# Mutating a helical minibinder against a lipoyl-binding domain protein

The target was a lipoyl-binding domain-containing protein from the bacterial candidate phyla. Its site lay in the N-terminal portion, on a run of strands and an adjoining helical stretch. All structures and binding outcomes here were computed, and none was measured in an experiment.

Target sequence: MAYIISVDDKKFKVEIDKVDKGYSVRLDNKDFTVEVVDNKGSVLDLIIDNKNYTIFLEDNRVYVGGEEYNIEIIDEKVEGLLKAAKGISDKKQVVLKAPMPGLVVEVEVNQGDKVKSGQGLLIVEAMKMQNEMKAPREGTVKQILVKKGQTVNSGDTLLIIE

Starting binder: SSSSSVRLAAAIYVVYVEEFNDELSDIIDEMEERFEAAAEEGDDDEMLEIAEEFEERIARLRRALFRRRR

The 70-residue, two-helix binder began without a reliable pose. In each round, a script mutated the incumbent, the best design so far.

## Round 1: Y13L and E19H

Binder Y13 and E19, in the first helix, had no assignable contacts. Replacing them was predicted to be neutral. The placement stayed uncertain, and the starting design remained the incumbent.

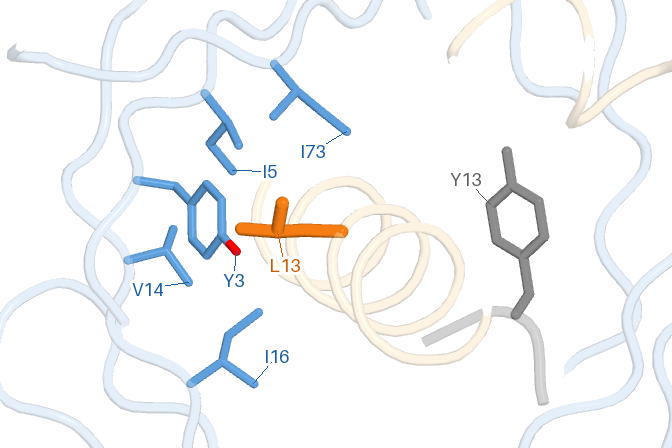
Y13L near target Y3, I5 and I73, with the old side chain gray, the new one orange and target residues blue. The close-ups each come from a single predicted structure, whose polar contacts are dashed; the text follows the consensus of the predictions, so the two can differ.

## Round 2: Y16V and E19W

These mutations exchanged a first-helix aromatic for valine and an acid for tryptophan, both without known partners. The variant was expected to be a weaker binder and was dropped. No dependable pose emerged to explain why.

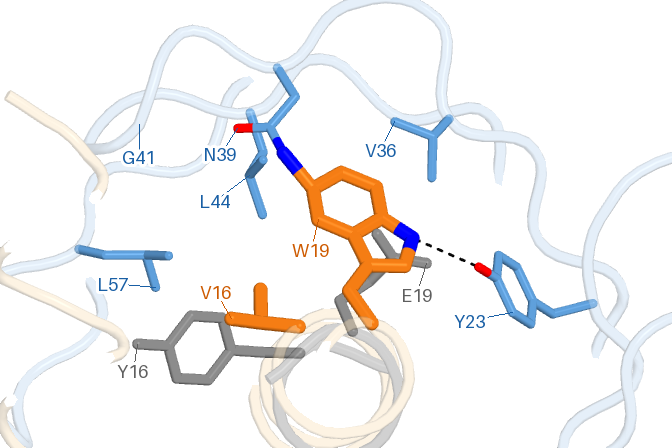
Y16V and E19W near target Y23, N39, L44 and L57.

## Round 3: V17M and E23S

Binder V17 and E23, also in the first helix, likewise lacked defined contacts. The predicted effect was negligible. The binder still had no settled position, and neither mutation was kept.

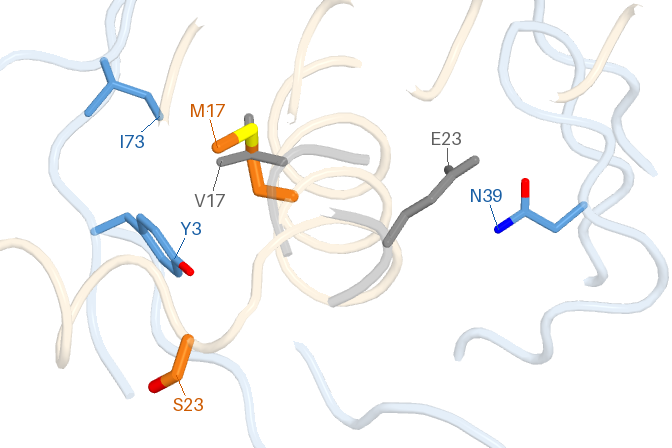
V17M and E23S near target Y3, N39 and I73.

## Round 4: E32I, F54Y and F66M

Binder E32 lay in the first helix and F54 and F66 in the second, all without established partners. The trio was predicted to be beneficial and gave a new incumbent.

A credible pose appeared. Binder I32 packed against target K77, V78 and L81, Y54 against target V78 and L82, and M66 against target L57, E58 and D59. Isoleucine plausibly suited the nonpolar target helix better than glutamate, though no mutation was tested alone.

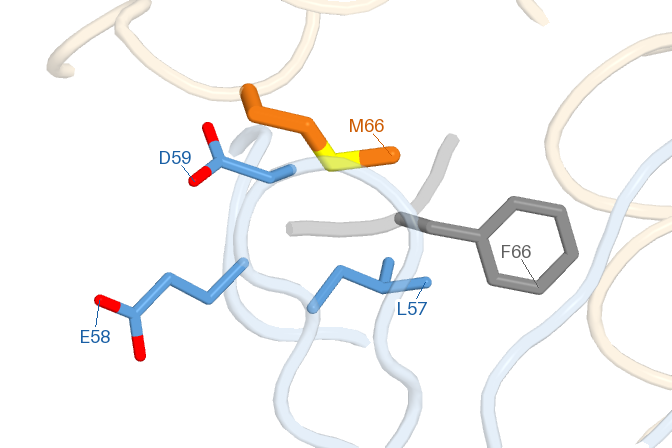
F66M beside target L57, E58 and D59.

## Round 5: I28L and F35W

Binder I28 rested on target D75 and V78, and F35 on target L81 and A85. The predicted effect was negative, so the incumbent stayed.

Leucine kept the same partners and tryptophan added target A84, but binder M31 lost target L82 and binder I32 lost target V78 and L81. The larger ring may have pried its neighbors away.

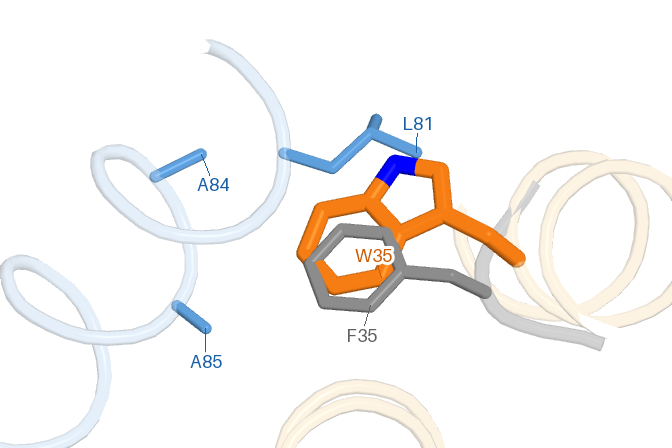
F35W beside target L81, A84 and A85.

## Round 6: N21K and E55L

Binder N21 had no persistent contact, and E55 only grazed target L82. This variant was expected to be a stronger binder and became the incumbent.

Binder K21 brushed target M1 and Y3, while L55 packed against target L82. Replacing a charge beside a leucine with hydrocarbon may have helped, but the two contributions were not separated.

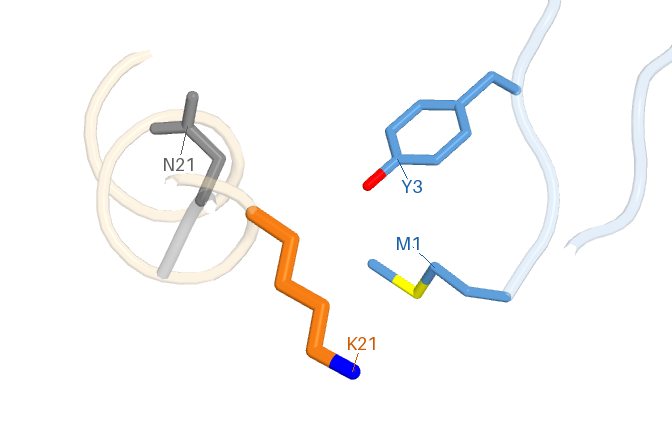
N21K beside target M1 and Y3.

## Round 7: A11V and V15M

Binder A11 sat against target F32, and V15 against target Y23 and V34. Enlarging both was predicted to be deleterious, and they were left as before.

Valine added target V25 and methionine added target I16, yet binder I12 lost target I48 and binder M31 lost target V78. The extra volume possibly disturbed the helix's seating.

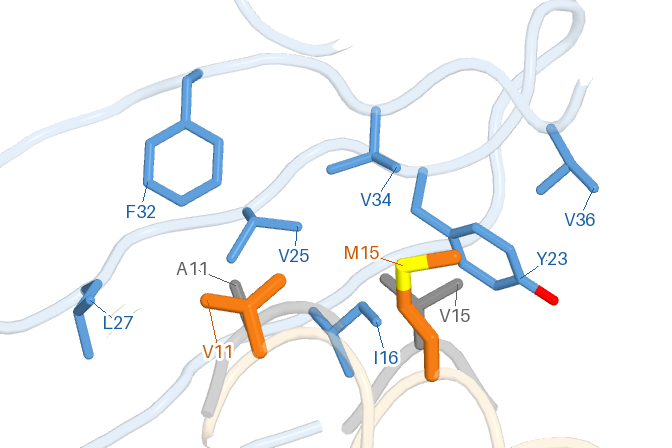
A11V and V15M among target I16, Y23, V25, F32 and V34.

## Round 8: I32L, F35M and E36Y

Binder I32 and F35 covered target K77, V78, L81 and A85, while E36 formed a salt bridge with target K77. The predicted effect was strongly negative, and the set was discarded.

The pose became unreliable. Reshaping the hydrophobic patch while removing its flanking charge pair may have undone an anchor.

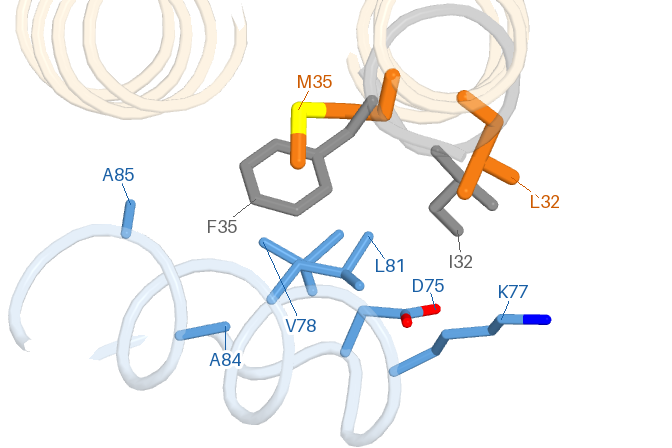
I32L and F35M near target K77, V78, L81 and A85.

## Round 9: V6S and A51R

Binder V6 packed against target V7, F12 and Y69, and A51 lightly touched target L82 and A85. The variant was expected to be a much weaker binder and was set aside.

Serine lost target Y69, and arginine pressed against target L82 and A85. Both put polar groups on nonpolar surfaces, where shedding water was probably costly.

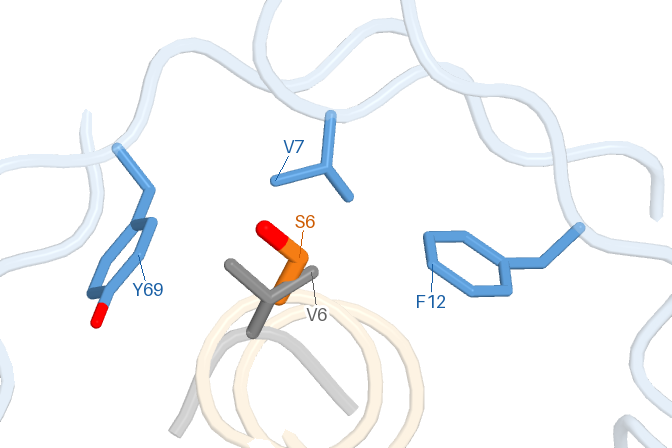
V6S beside target V7, F12 and Y69.

## Round 10: R7M and L48M

Binder R7 lay against target F12, L27 and D28, pairing with that aspartate but also approaching the positive target K30. Binder L48 covered target A85, I88 and S89. The methionines were predicted to be deleterious and were not retained.

Binder M7 instead met target F32 and I48, while M48 traded target A85 for K92. Binder F35 also lost target A85, suggesting looser packing along the target helix.

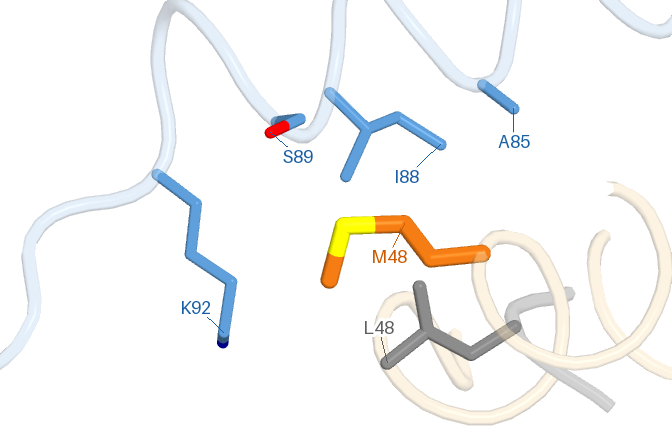
L48M beside target A85, I88, S89 and K92.

## Round 11: Y13V, R62N and R69A

Binder Y13 contacted target V62, I71 and I73, R62 lay on target D59 and N60, and loop residue R69 skimmed target K40 and G41. The predicted effect was negative, leaving the incumbent in place.

The pose shifted. Valine met target Y3, I16 and I73, asparagine made no lasting contact, and alanine still skimmed the loop. The shorter side chains at 13 and 62 perhaps could not hold the earlier alignment.

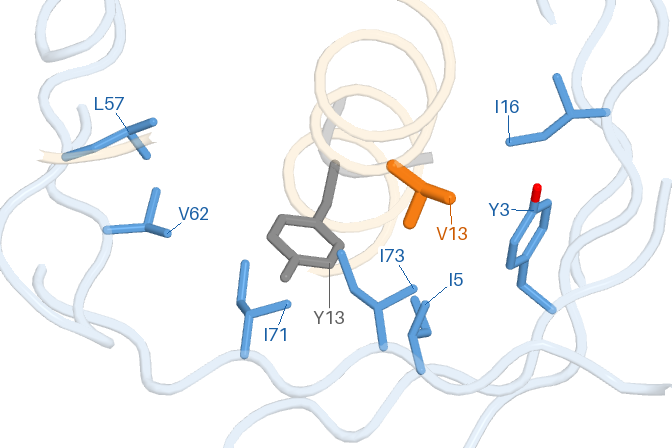
Y13V among target Y3, I16, V62, I71 and I73.

## Round 12: Y16R and R69A

Binder Y16 hydrogen-bonded to the backbone of target G41 and packed against target G41, L44 and L57, while R69 made only glancing loop contacts. The pair was predicted to be neutral and was not adopted.

Arginine retained only target L57, and alanine had no steady partner. A new hydrogen bond from binder E19 to target N39 may have compensated. Binder R7 lost its salt bridge with target D28 at no evident net cost.

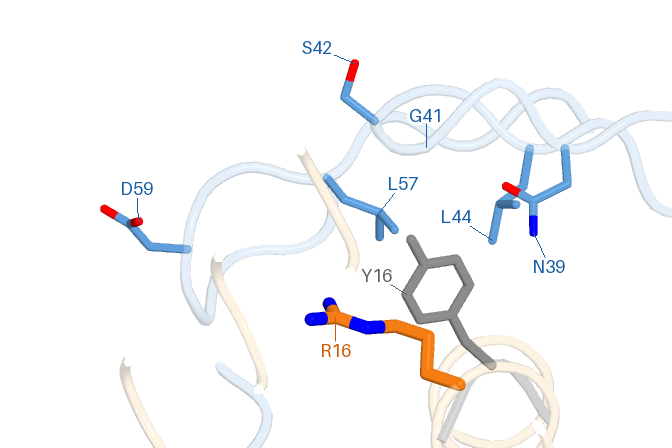
Y16R near target N39, G41, L44 and L57.

## Round 13: R7K and Y54R

Binder R7 lay along target F12, L27 and D28, and Y54 covered target V78 and L82. The mutations were predicted to be strongly deleterious and were dropped.

No trustworthy pose remained. Lysine preserved the charge at 7, so a new charge on the hydrophobic patch at 54 was a plausible, though unisolated, cause.

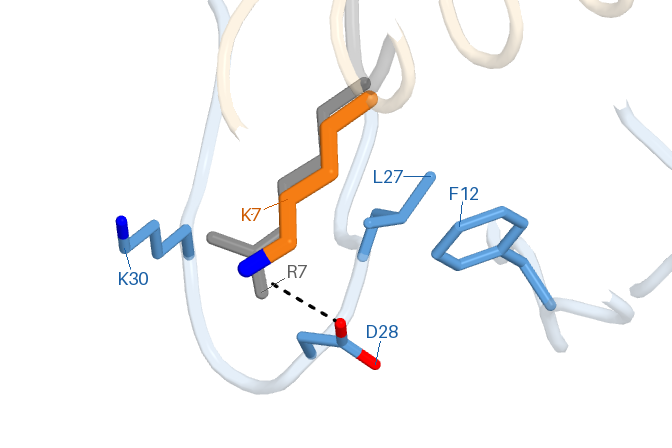
R7K near target F12, L27, D28 and K30.

## Round 14: R7Y and L65G

Binder R7 had the same partners, and L65 just reached target G41. A far weaker binder was expected from this pair, and the incumbent stood.

The placement again became uncertain. Tyrosine may have fitted poorly, or glycine may have destabilized the end of the second helix.

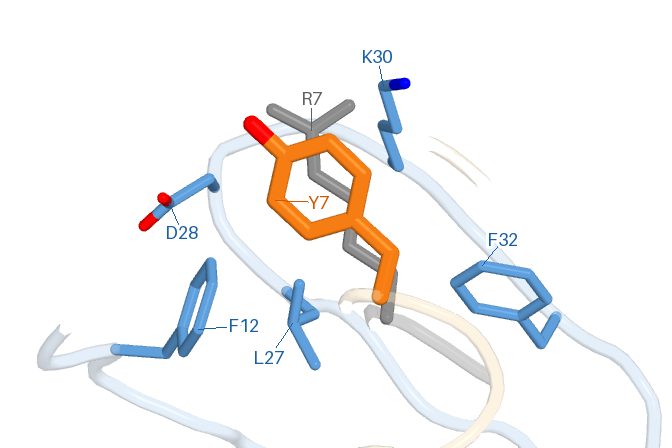
R7Y near target F12, L27, D28 and F32.

## Round 15: I28V and L55I

Binder I28 touched target D75 and V78, and L55 packed against target L82. The predicted effect was roughly nil, and neither was carried forward.

Valine kept only target V78, and isoleucine merely grazed target L82. These positions apparently tolerated slightly less packing while remaining nonpolar.

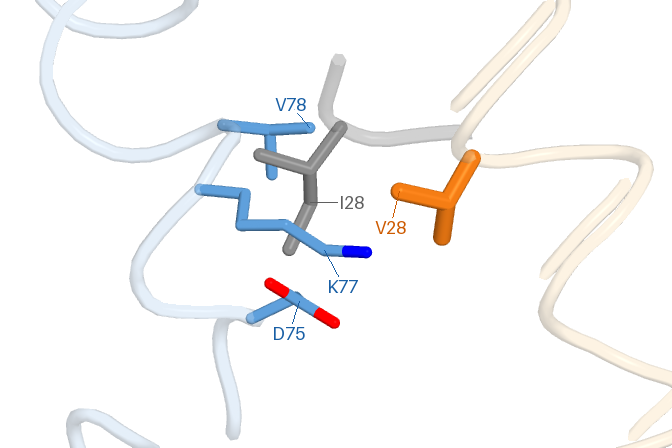
I28V near target D75, K77 and V78.

## Round 16: A9Q and E18A

Binder A9 rested on target Y69, while E18 hydrogen-bonded to target Y3 and lay against target I16 and Y23. The variant was expected to bind more weakly and was discarded.

Glutamine added target V7, but binder V6 lost target Y69. Alanine kept only target Y23. Crowding at 9 or the missing hydrogen bond could have been responsible.

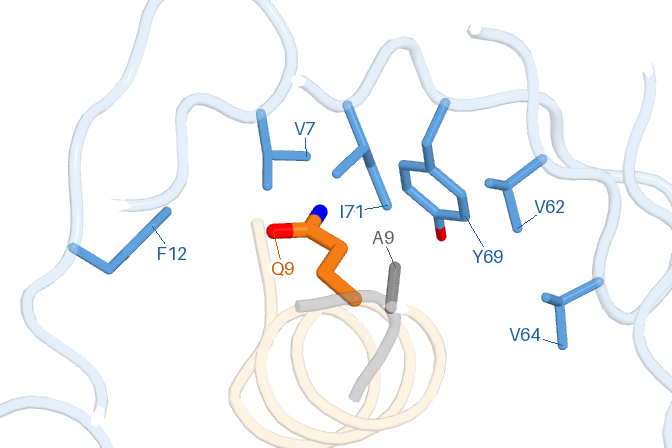
A9Q among target V7, F12, V62 and Y69.

## Round 17: E36P, L48K and R67K

Binder E36 paired with target K77, L48 covered target A85, I88 and S89, and loop residue R67 had no regular partner. The predicted effect was sharply negative, so none was kept.

Proline lost the salt bridge and only brushed target L81, K48 retained just target S89, and K67 remained unengaged. Helix distortion by proline and lost hydrophobic packing at 48 were both plausible causes.

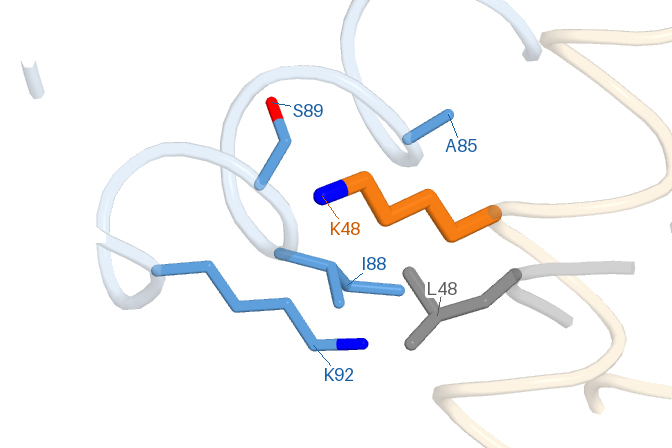
L48K near target A85, I88, S89 and K92.

## Round 18: I12A and Y16K

Binder I12 packed against target L46, I48 and I55, while Y16 contacted target L44 and L57 and bonded to the target G41 backbone. The pair was predicted to be strongly beneficial and became the incumbent.

Alanine touched only target I55. Lysine kept target L44 and the G41 hydrogen bond and added one to target N39, which arginine had not done. Binder L8 gained target V64, and binder V17 gained target Y3. Less bulk may have let the helix settle while lysine engaged the loop, though neither mutation was isolated.

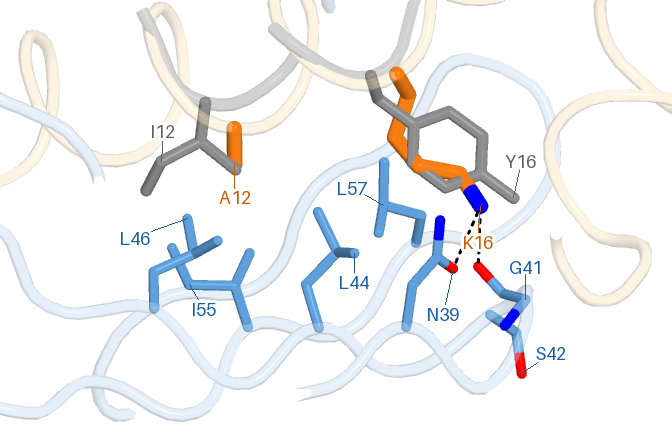
I12A and Y16K among target N39, G41, L44, L46 and I55.

## The resulting design

The best design came from round 18 and carried I12A, Y16K, N21K, E32I, F54Y, E55L and F66M. It had a confidently modelled interface and was expected to be a much stronger binder than the start.

Final binder: SSSSSVRLAAAAYVVKVEEFKDELSDIIDEMIERFEAAAEEGDDDEMLEIAEEYLERIARLRRALMRRRR

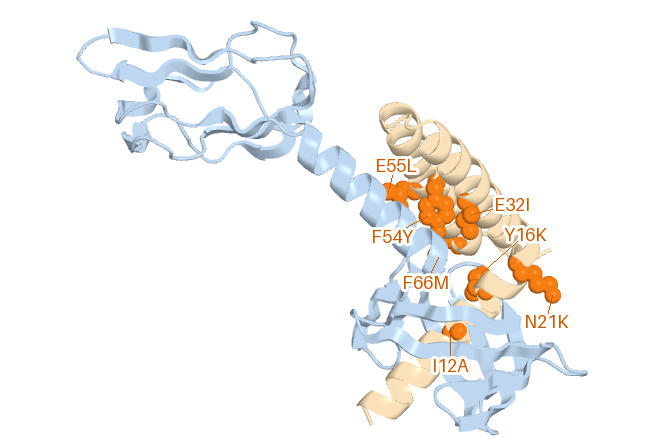
The final complex, with the target pale blue, the binder pale orange and side chains differing from the start as orange spheres.

## What the target wanted

Along the target's strands, the predictions favored nonpolar binder residues at 6, 8, 14, 15 and 17, alanines at 9, 11 and 12, and tyrosine at 13. At the polar margins they favored binder K16 and E19 near target N39, and E18 at target Y3. Binder R7 outlasted every replacement, although its salt bridge proved dispensable.

Against the target helix from V78 to I88, they favored binder M31, I32, F35, L48 and Y54, flanked by E36 and D45 pairing with target K77 and K92. Binder R62 and M66 held target L57 through N60.

Because mutations always came in groups, individual preferences remained inferences. The predictions disfavored extra bulk at binder 9, 11, 15 and 35, polar groups at 6, 48, 51 and 54, and proline or glycine within the helices.